Side-chain swaps in a nanobody against GTP cyclohydrolase

The target is GTP cyclohydrolase from Lactobacillaceae: MFENNRNRFATYGVIAQIPGELIDQVWSIIDNNLQGIFPLGQTLAFQLTNHNGTISYDYIQDNDVVASFDTDFPSDPGYPDLLLAYDDGENQTILLPDEANNN

The starting nanobody, numbered sequentially along its chain, is: QVQLVESGGGLVRPGGSLRLSCAASGSIAIFQIMGWYRQAPGKQRELVARILSSGNTKYADSVKGRFTISRDNAKNAVYLQMNSLKPEDTAVYYCNALNLKGPILYYWGQGTQVTVSS

Co-folded model of the target and the binder:
């Protein structure tokens, strides 16, 4: 899952809430730090954490945070606390949990 | 069909304590992520505390040291012990749960009112 040979998207809800560079960081983490290191299922979860004034992404695997990735981007209380990446086998999308199709 | 049912809200004086409980009725899956959010009138919903099924926790800065989140994985339940309550903690508190294995299952409770007032 999450092979970098599929179409990649972010929802309007994600684009409205966080800068494109932080969205790009999620893809960079998947491609450069997760792929080939962790078994990647259909859904990935990233917790956004304020680490001394900047955003860190905590990757949640199964039951726990298994890796953390610092960024240089300032934190902002308007950013979501959690992002998902979803691979449906054709398209790969970054979305908010509220945008998941459980409703 | 899974429903999250909150209880334990109410009216309490400043400095008091409340314990919120949330249980999933009809739950089939263990939720990897459970937590509590709150929303005061005219404000955005905010994360209060999150707990992973491992027991790993995250707290909003405004509640650290006063609130404790815990969970019972066997009951698929999450709890919020709220101590040293302040008027600023007045809000509707929502239980939240997310399953990441298989289809994404993302549930909210109906909310329970917490009012901190003299």
């Amino acid at each position: 899952m999450f092979e970098n040979n599929r179409n990649r998207f972010a929802t309007y809800g994600v684009i409205a809430q966080i800068p494109g560079e932080l969205i790009d960081q999620v893809w960079s983490i998947i491609d450069n730090n997760l792929q080939g290191i962790f078994p990647l299922g259909q859904t990935l979860a990233f917790q956004l954490t304020n680490h001394n004034g900047t955003i860190s992404y905590d990757y949640i695997q199964d039951n726990d945070v298994v890796a953390s990735f610092d960024t240089d981007f300032p934190s902002d209380p308007g950013y979501p606390d959690l992002l998902l990446a979803y691979d449906d086998g054709e398209n790969q999308t970054i979305l908010l949990p509220d945008e998941a199709n459980n409703n | 069909q899974v429903q999250l049912v909150e209880s334990g809200g109410g009216l309490v004086r400043p400095g008091g304590s409340l314990r919120l409980s949330c249980a999933a009725s009809g739950s089939i899956a263990i939720f990897q992520i459970m937590g509590w959010y709150r929303q005061a009138p005219g404000k955005q919903r905010e994360l209060v505390a999150r707990i992973l099924s491992s027991g790993n926790t995250k707290y909003a800065d405004s509640v650290k040291g006063r609130f404790t989140i815990s969970r019972d994985n066997a009951k698929n339940a999450v709890y919020l012990q709220m101590n040293s309550l302040k008027p600023e903690d007045t809000a509707v508190y929502y239980c939240n749960a997310l399953n990441l294995k298989g289809p994404i299952l993302y549930y909210w409770g109906q909310g329970t009112q917490v009012t901190v007032s003299s």

All structures and rankings here come from a model's predictions of each variant's interface, and none is measured.

Step 1 makes the swaps Q32E, K58N and I104L. In CDR1, Q32 grazes the target's D62 and N63. In CDR2, K58 lies against target Q47 and hydrogen-bonds to the backbone of L48. In CDR3, I104 covers target T43, L84, Y86 and A100. The variant ranks worse than the start. E32 meets target N63, but N58 only brushes the surface and L104 keeps just target L84 and A100. Thinner contact at either 58 or 104 could explain the drop.

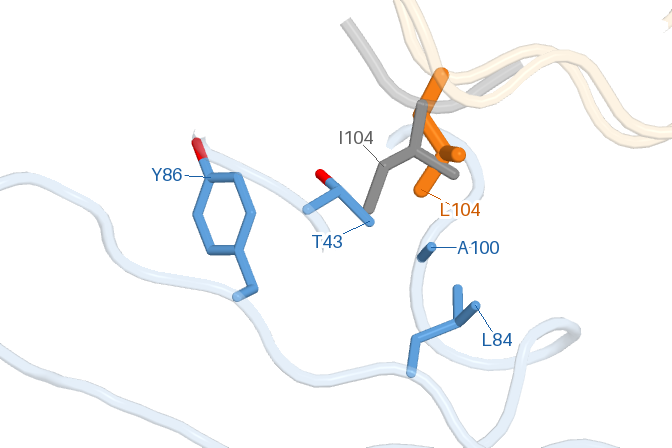
I104L beside target T43, L84, Y86 and A100, with the old side chain gray, the new one orange and target residues blue. Only one of the repeated predictions is pictured each time, with dashes for its possible hydrogen bonds; the text goes by what most predictions agree on, which may be fewer bonds.

Step 2 returns to the start with L52G and G102E. L52, in CDR2, rests against the target's I60, N63 and D64, while G102, in CDR3, hardly reaches target T43. The pair ranks far worse, and the model cannot place the binder reliably. Losing the leucine's nonpolar surface is a plausible cause, though the new glutamate could also disturb CDR3.

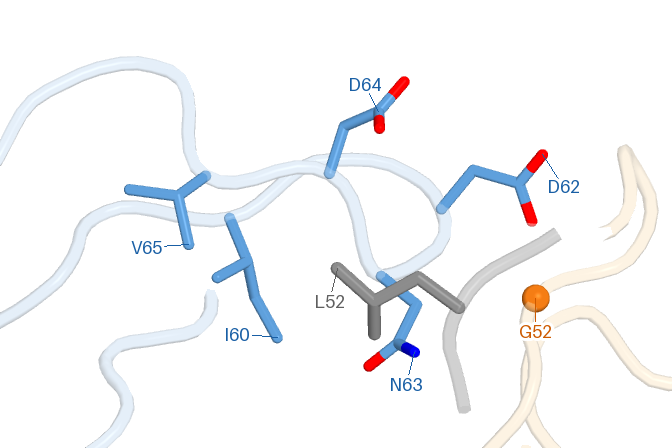
L52G with target I60, D62, N63, D64 and V65.

Step 3 tries L52S and L105S, replacing the same leucine over target I60 and a CDR3 leucine that skims target N102. This is expected to hurt greatly. No dependable complex emerges, so we can only infer that a small, polar serine is a poor substitute at one or both sites.

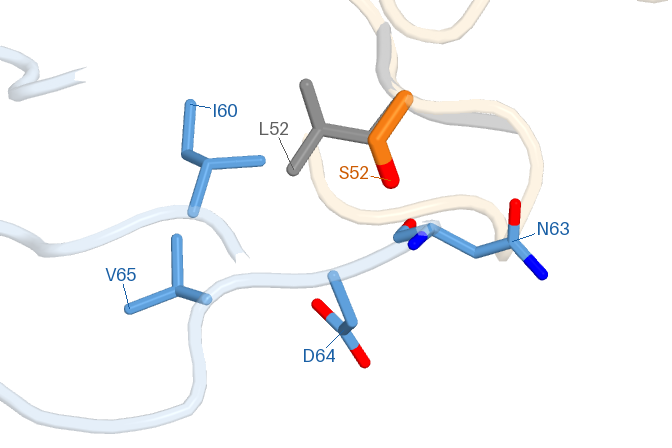
L52S, overlaid on the earlier design's pose, with target I60, N63, D64 and V65.

Step 4 combines I33F, K58V and Y106E. I33, in CDR1, scarcely reaches the target's I60 and L82, and K58 contacts target Q47 and L48. Y106, in CDR3, lies on target P97 and D98, with a backbone hydrogen bond to target N102. The design ranks better and becomes the running best.

F33 now presses against target I60 and L82, V58 keeps target Q47, and E106 stays on target P97 while hydrogen-bonding to the D98 backbone. Elsewhere, binder D61 bonds to target N50, binder L98 meets target P97, and binder L100 trades target A45 for L84. Binder W108 loses its bond to target D98. The larger ring at 33 may fill a nonpolar gap, but the three swaps cannot be credited separately.

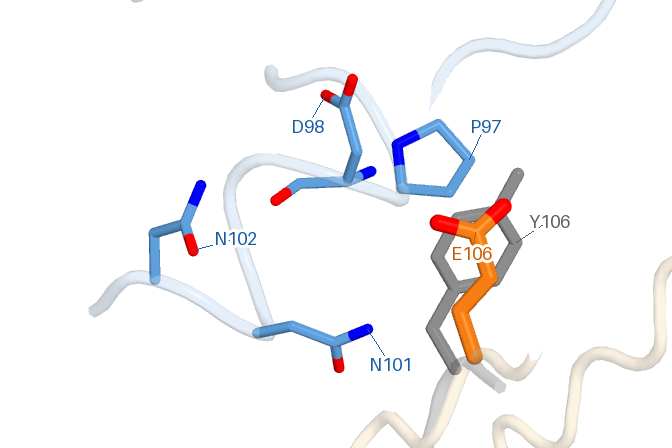
Y106E with target P97, D98, N101 and N102.

Step 5 introduces V58L and L100M. V58 touches the target's Q47, and L100, in CDR3, touches target T43 and L84. The ranking is about the same, so neither is kept. L58 adds target T49, while M100 exchanges target L84 for A45. Both sites seem to accept some variation among aliphatic side chains.

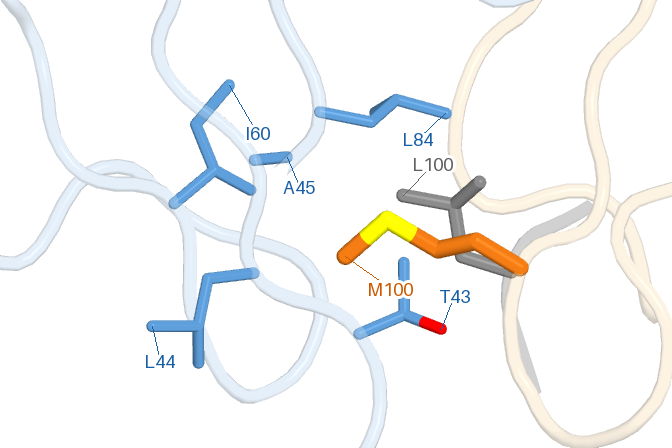
L100M with target T43, L44, A45, I60 and L84.

Step 6 makes Q32N, R50Y and E106F. Q32 grazes the target's N63, and E106 contacts target P97 and D98. R50, in CDR2, hydrogen-bonds to target Q47 and forms a salt bridge with D81. The result ranks far worse, with no trustworthy binding arrangement. Tyrosine cannot supply the positive charge that pairs with target D81, which is one likely cost, although the other swaps may contribute.

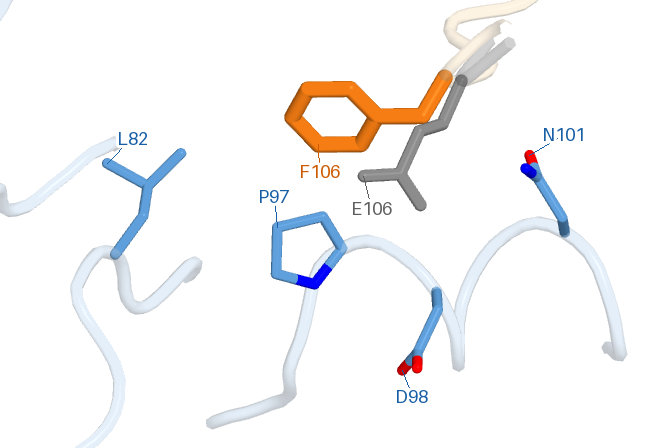
E106F, overlaid on the earlier design's pose, with target L82, P97, D98 and N101.

Step 7 pairs A29S with S54G. A29, in CDR1, has no lasting contact. S54, in CDR2, hydrogen-bonds to the target's N63 backbone and to D64, which it also leans against. The swaps are expected to help, and both enter the running best. S29 stays off the interface, G54 keeps only the backbone-to-backbone bond with target N63, and binder N56 now touches target V65. Glycine allows backbone angles that other residues resist, so the loop may settle more comfortably despite the lost bonds.

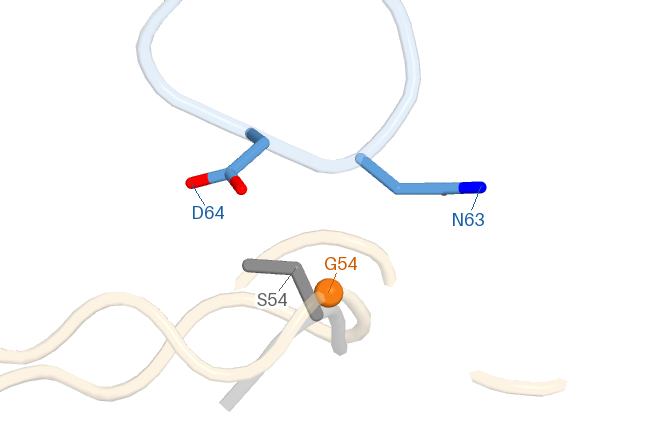
S54G with target N63 and D64.

Step 8 tests R50K and L52Y. R50 links the target's Q47 and D81, and L52 covers target I60, N63 and D64. This variant ranks far worse, and its placement is uncertain. Lysine keeps the charge but lacks arginine's broad hydrogen-bonding tip, and tyrosine may be too bulky for the leucine's space. Either could be responsible.

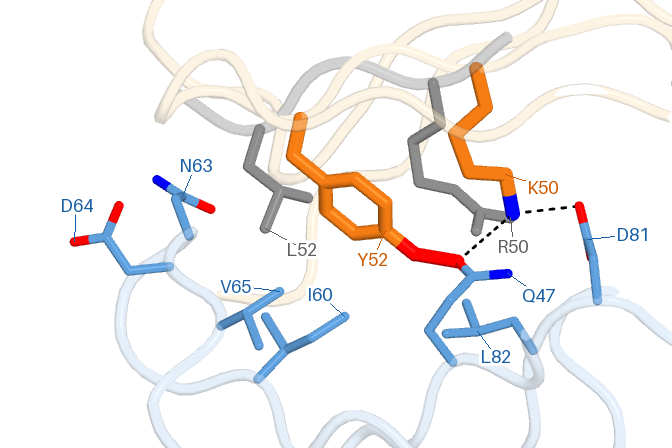
L52Y and R50K with target Q47, I60, N63, D64, V65, D81 and L82.

Step 9 makes F33V and S53A. F33 sits against the target's I60 and L82, while S53, in CDR2, hydrogen-bonds to target N63. Together they are expected to hurt. V33 has no stable contact, and A53 touches target N63 without bonding to it. Binder R50 shifts its hydrogen bond from target Q47 to the D81 backbone, and binder Q32 and D61 lose theirs. Valine is probably too short to reach the nonpolar patch.

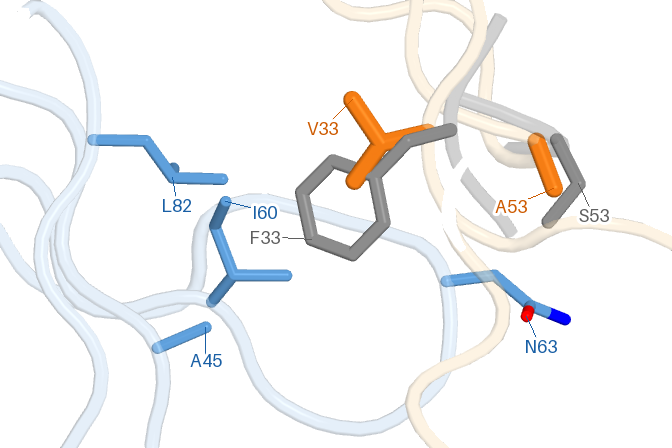
F33V and S53A with target A45, I60, N63 and L82.

Step 10 brings together L52V, L98A and L100Y. L52 contacts the target's I60, N63 and D64. In CDR3, L98 contacts target P97, and L100 contacts target T43 and L84. The design ranks far worse. V52 loses target D64, A98 makes no lasting contact, and Y100 lies on target L82, L84 and P97. The ring apparently cannot make up for two shortened side chains, and it may itself fit poorly.

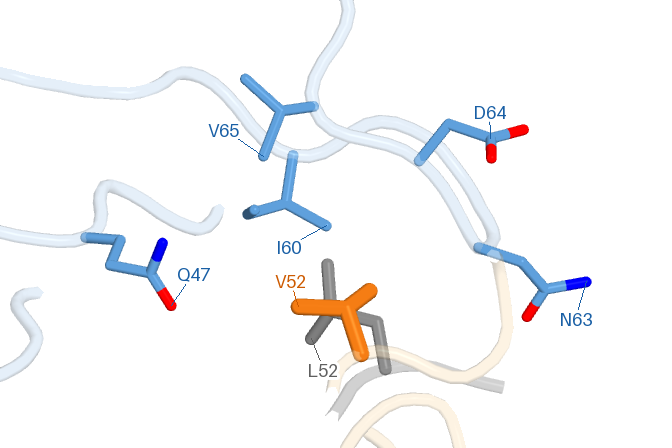
L52V with target Q47, I60, N63, D64 and V65.

Step 11 tries R50S and I104T. R50 bonds to the target's Q47 and D81, and I104 lies across target T43, L84 and A100. The change is expected to hurt badly, and the model finds no reliable complex. Serine cannot form the salt bridge, and threonine brings a hydroxyl to a largely nonpolar patch, so both are plausible causes.

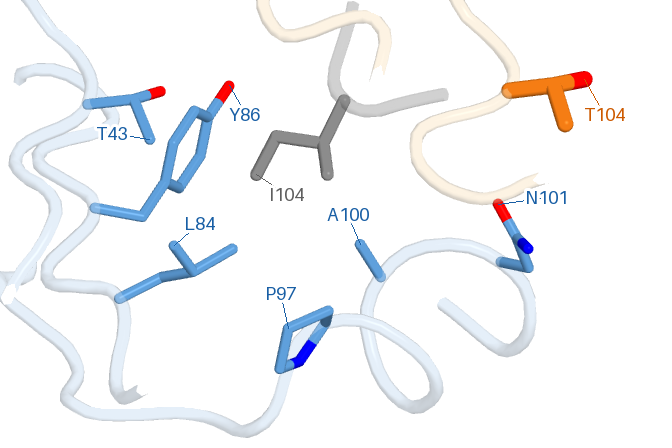
I104T, overlaid on the earlier design's pose, with target T43, L84, Y86, P97, A100 and N101.

Step 12 makes L52M and L100M, replacing the leucine on the target's I60, N63 and D64 and the one on target T43 and L84. It ranks far worse. M52 trades target N63 for V65, M100 touches target T43 and A45, and binder Q32 and D61 lose their hydrogen bonds. Because L100M is tolerated in step 5, albeit in a different background, suspicion falls on position 52. Leucine's branched shape may matter there as well as its hydrophobicity.

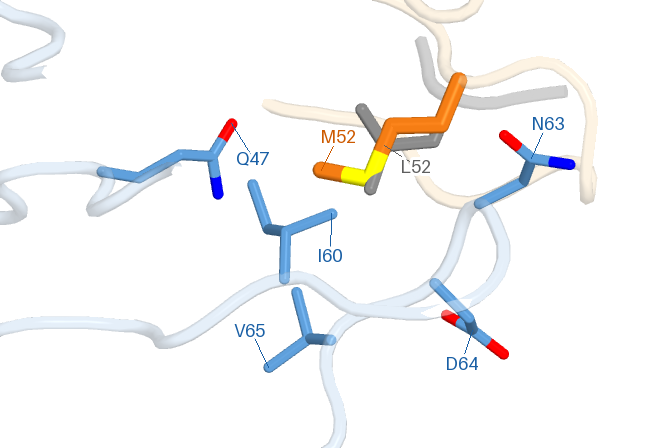
L52M with target Q47, I60, N63, D64 and V65.

Step 13 combines L52G and G54V. L52 spans the target's I60, N63 and D64, and G54 shares a backbone hydrogen bond with target N63. The pair ranks far worse and yields no convincing placement. Stripping the side chain from 52 probably leaves a gap, while valine may strain the loop at 54.

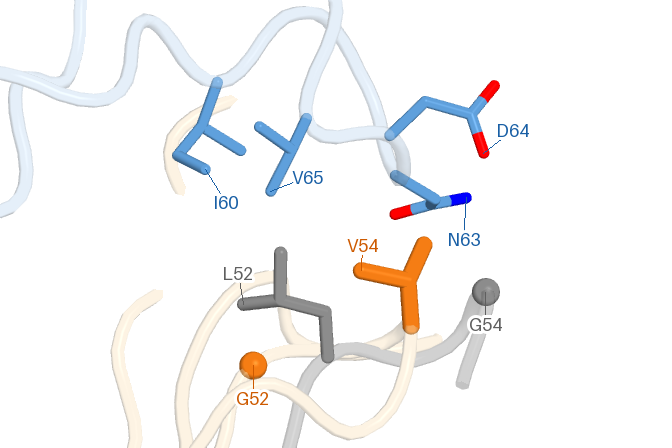
L52G and G54V with target I60, N63, D64 and V65.

Step 14 introduces N56Y and L100F. N56, in CDR2, rests on the target's V65, and L100 on target T43 and L84. These swaps are expected to hurt considerably. Y56 still meets target V65 and F100 meets target T43 and A45, but binder V58 loses target Q47. The rings may nudge the binder out of position, though the contacts alone do not explain so large a drop.

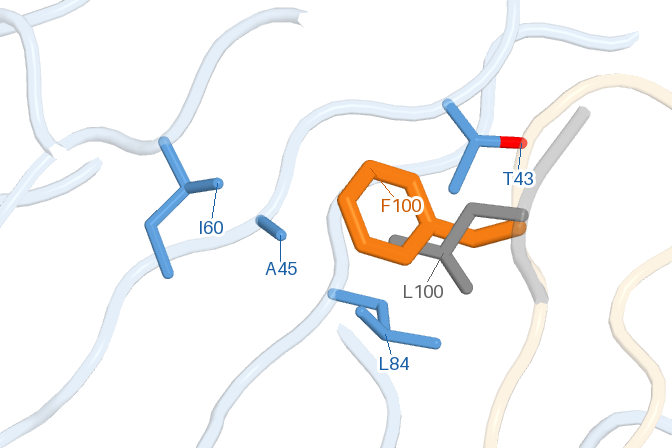
L100F with target T43, A45, I60 and L84.

Step 15 tests S53Q and V58A. S53 hydrogen-bonds to the target's N63, and V58 lies against target Q47. The variant ranks worse. Q53 keeps the bond and adds close contact with target N63, whereas A58 hardly reaches target Q47. Alanine may be too small at 58, or glutamine may suit the loop less well despite its contacts.

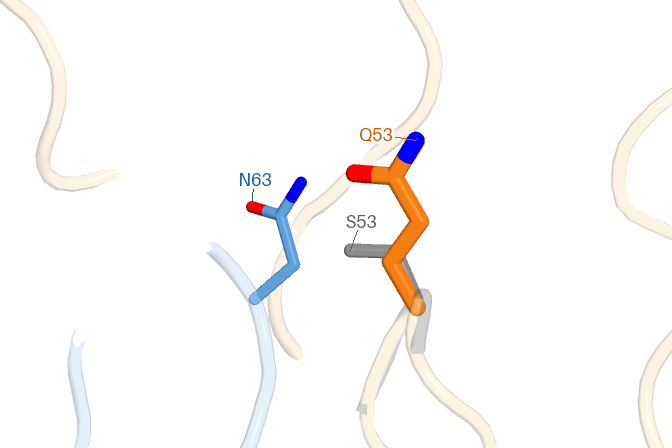
S53Q with target N63.

Step 16 makes G55Y and E106F. G55, in CDR2, just brushes the target's N63, while E106 lies on target P97 and bonds to the D98 backbone. The result ranks far worse. Y55 finds no stable partner, F106 touches target P97 and D98 without the hydrogen bond, and binder N56 and V58 lose their contacts. Those losses suggest that CDR2 depends on a flexible glycine at 55, though the missing bond at 106 may also count.

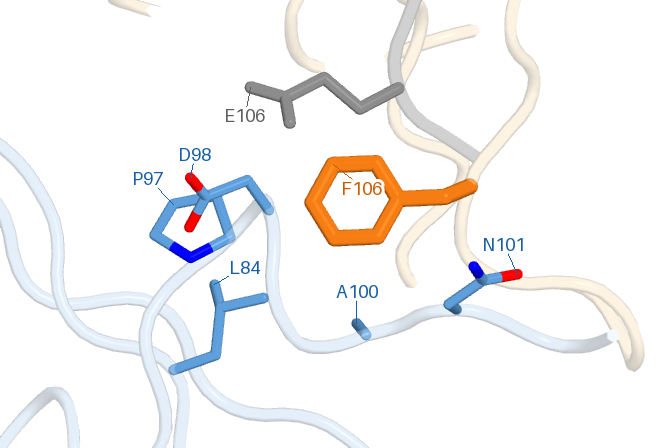
E106F with target L84, P97, D98, A100 and N101.

Step 17 pairs F33L with I104V. F33 contacts the target's I60 and L82, and I104 contacts target T43, L84 and A100. The ranking is essentially unchanged, and the running best stays. Both new residues keep those partners, although binder L100 loses its contacts and binder Q32 its hydrogen bond. Leucine seems long enough to reach the patch that valine misses in step 9.

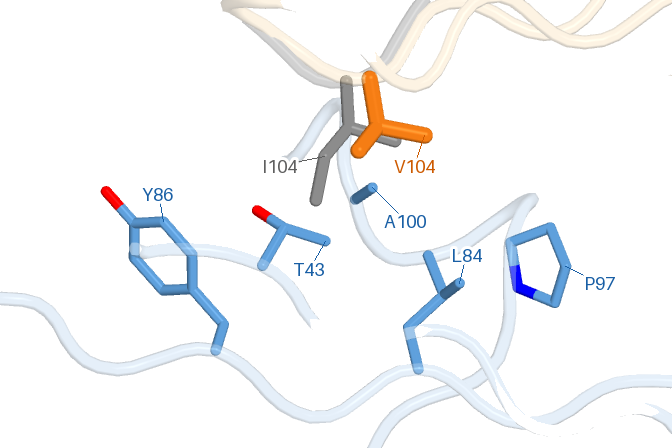
I104V with target T43, L84, Y86, P97 and A100.

Step 18 makes S53G and L100I. S53 hydrogen-bonds to the target's N63, and L100 touches target T43 and L84. The design ranks better, and both swaps are kept. G53 only skims target N63, while I100 reaches target T43, A45 and L84 together. Isoleucine's branching may fit this strand surface more fully, and another glycine may relax CDR2, but their effects are not separated.

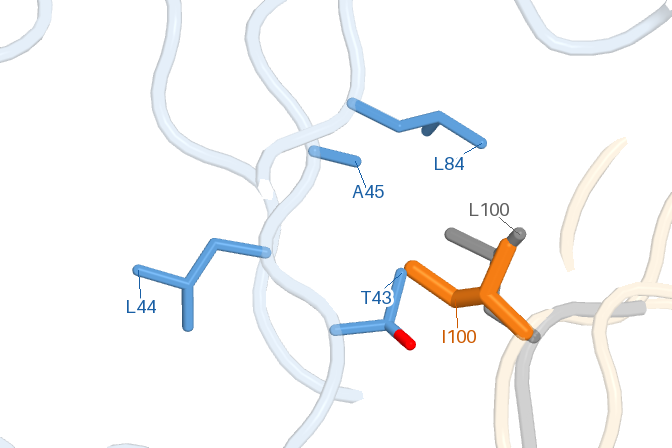
L100I with target T43, L44, A45 and L84.

The overall best carries A29S, I33F, S53G, S54G, K58V, L100I and Y106E. It ranks far better than the start, and its interface is confidently predicted. Its sequence is: QVQLVESGGGLVRPGGSLRLSCAASGSISIFQFMGWYRQAPGKQRELVARILGGGNTVYADSVKGRFTISRDNAKNAVYLQMNSLKPEDTAVYYCNALNIKGPILEYWGQGTQVTVSS

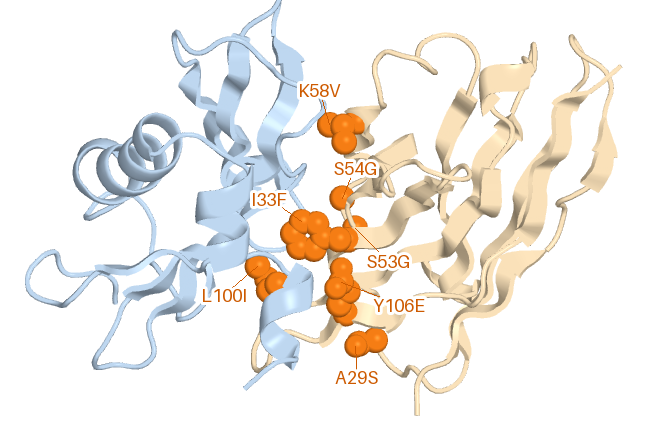
The whole final complex, with the target pale blue, the binder pale orange and side chains that differ from the start as orange spheres.

Against this target, the predictions favor nonpolar side chains of closely matched size over the strands. Binder position 33 suits phenylalanine or leucine, which reach target I60 and L82. Isoleucine at 100 and isoleucine or valine at 104 cover the patch around target T43 and L84, and valine or leucine at 58 meets target Q47. Binder L52, on target I60, N63 and D64, appears especially demanding: every variant that replaces it ranks far worse, though each also carries another swap.

Among polar contacts, the predictions favor keeping binder R50 between target Q47 and D81, with framework Y37 and L47 also meeting that aspartate. Glutamate at 106 offers a bond to the target's D98 backbone and joins binder L98 on target P97. Beside target N63, the best-ranked loop has glycines at 53 to 55 and holds on through a backbone hydrogen bond.

The changes to avoid, judging from swaps made in combination, are replacing R50 or L52, shrinking 33, 58 or 98 until they lose contact, making 104 polar, and putting aromatic rings at 55, 56 or 100.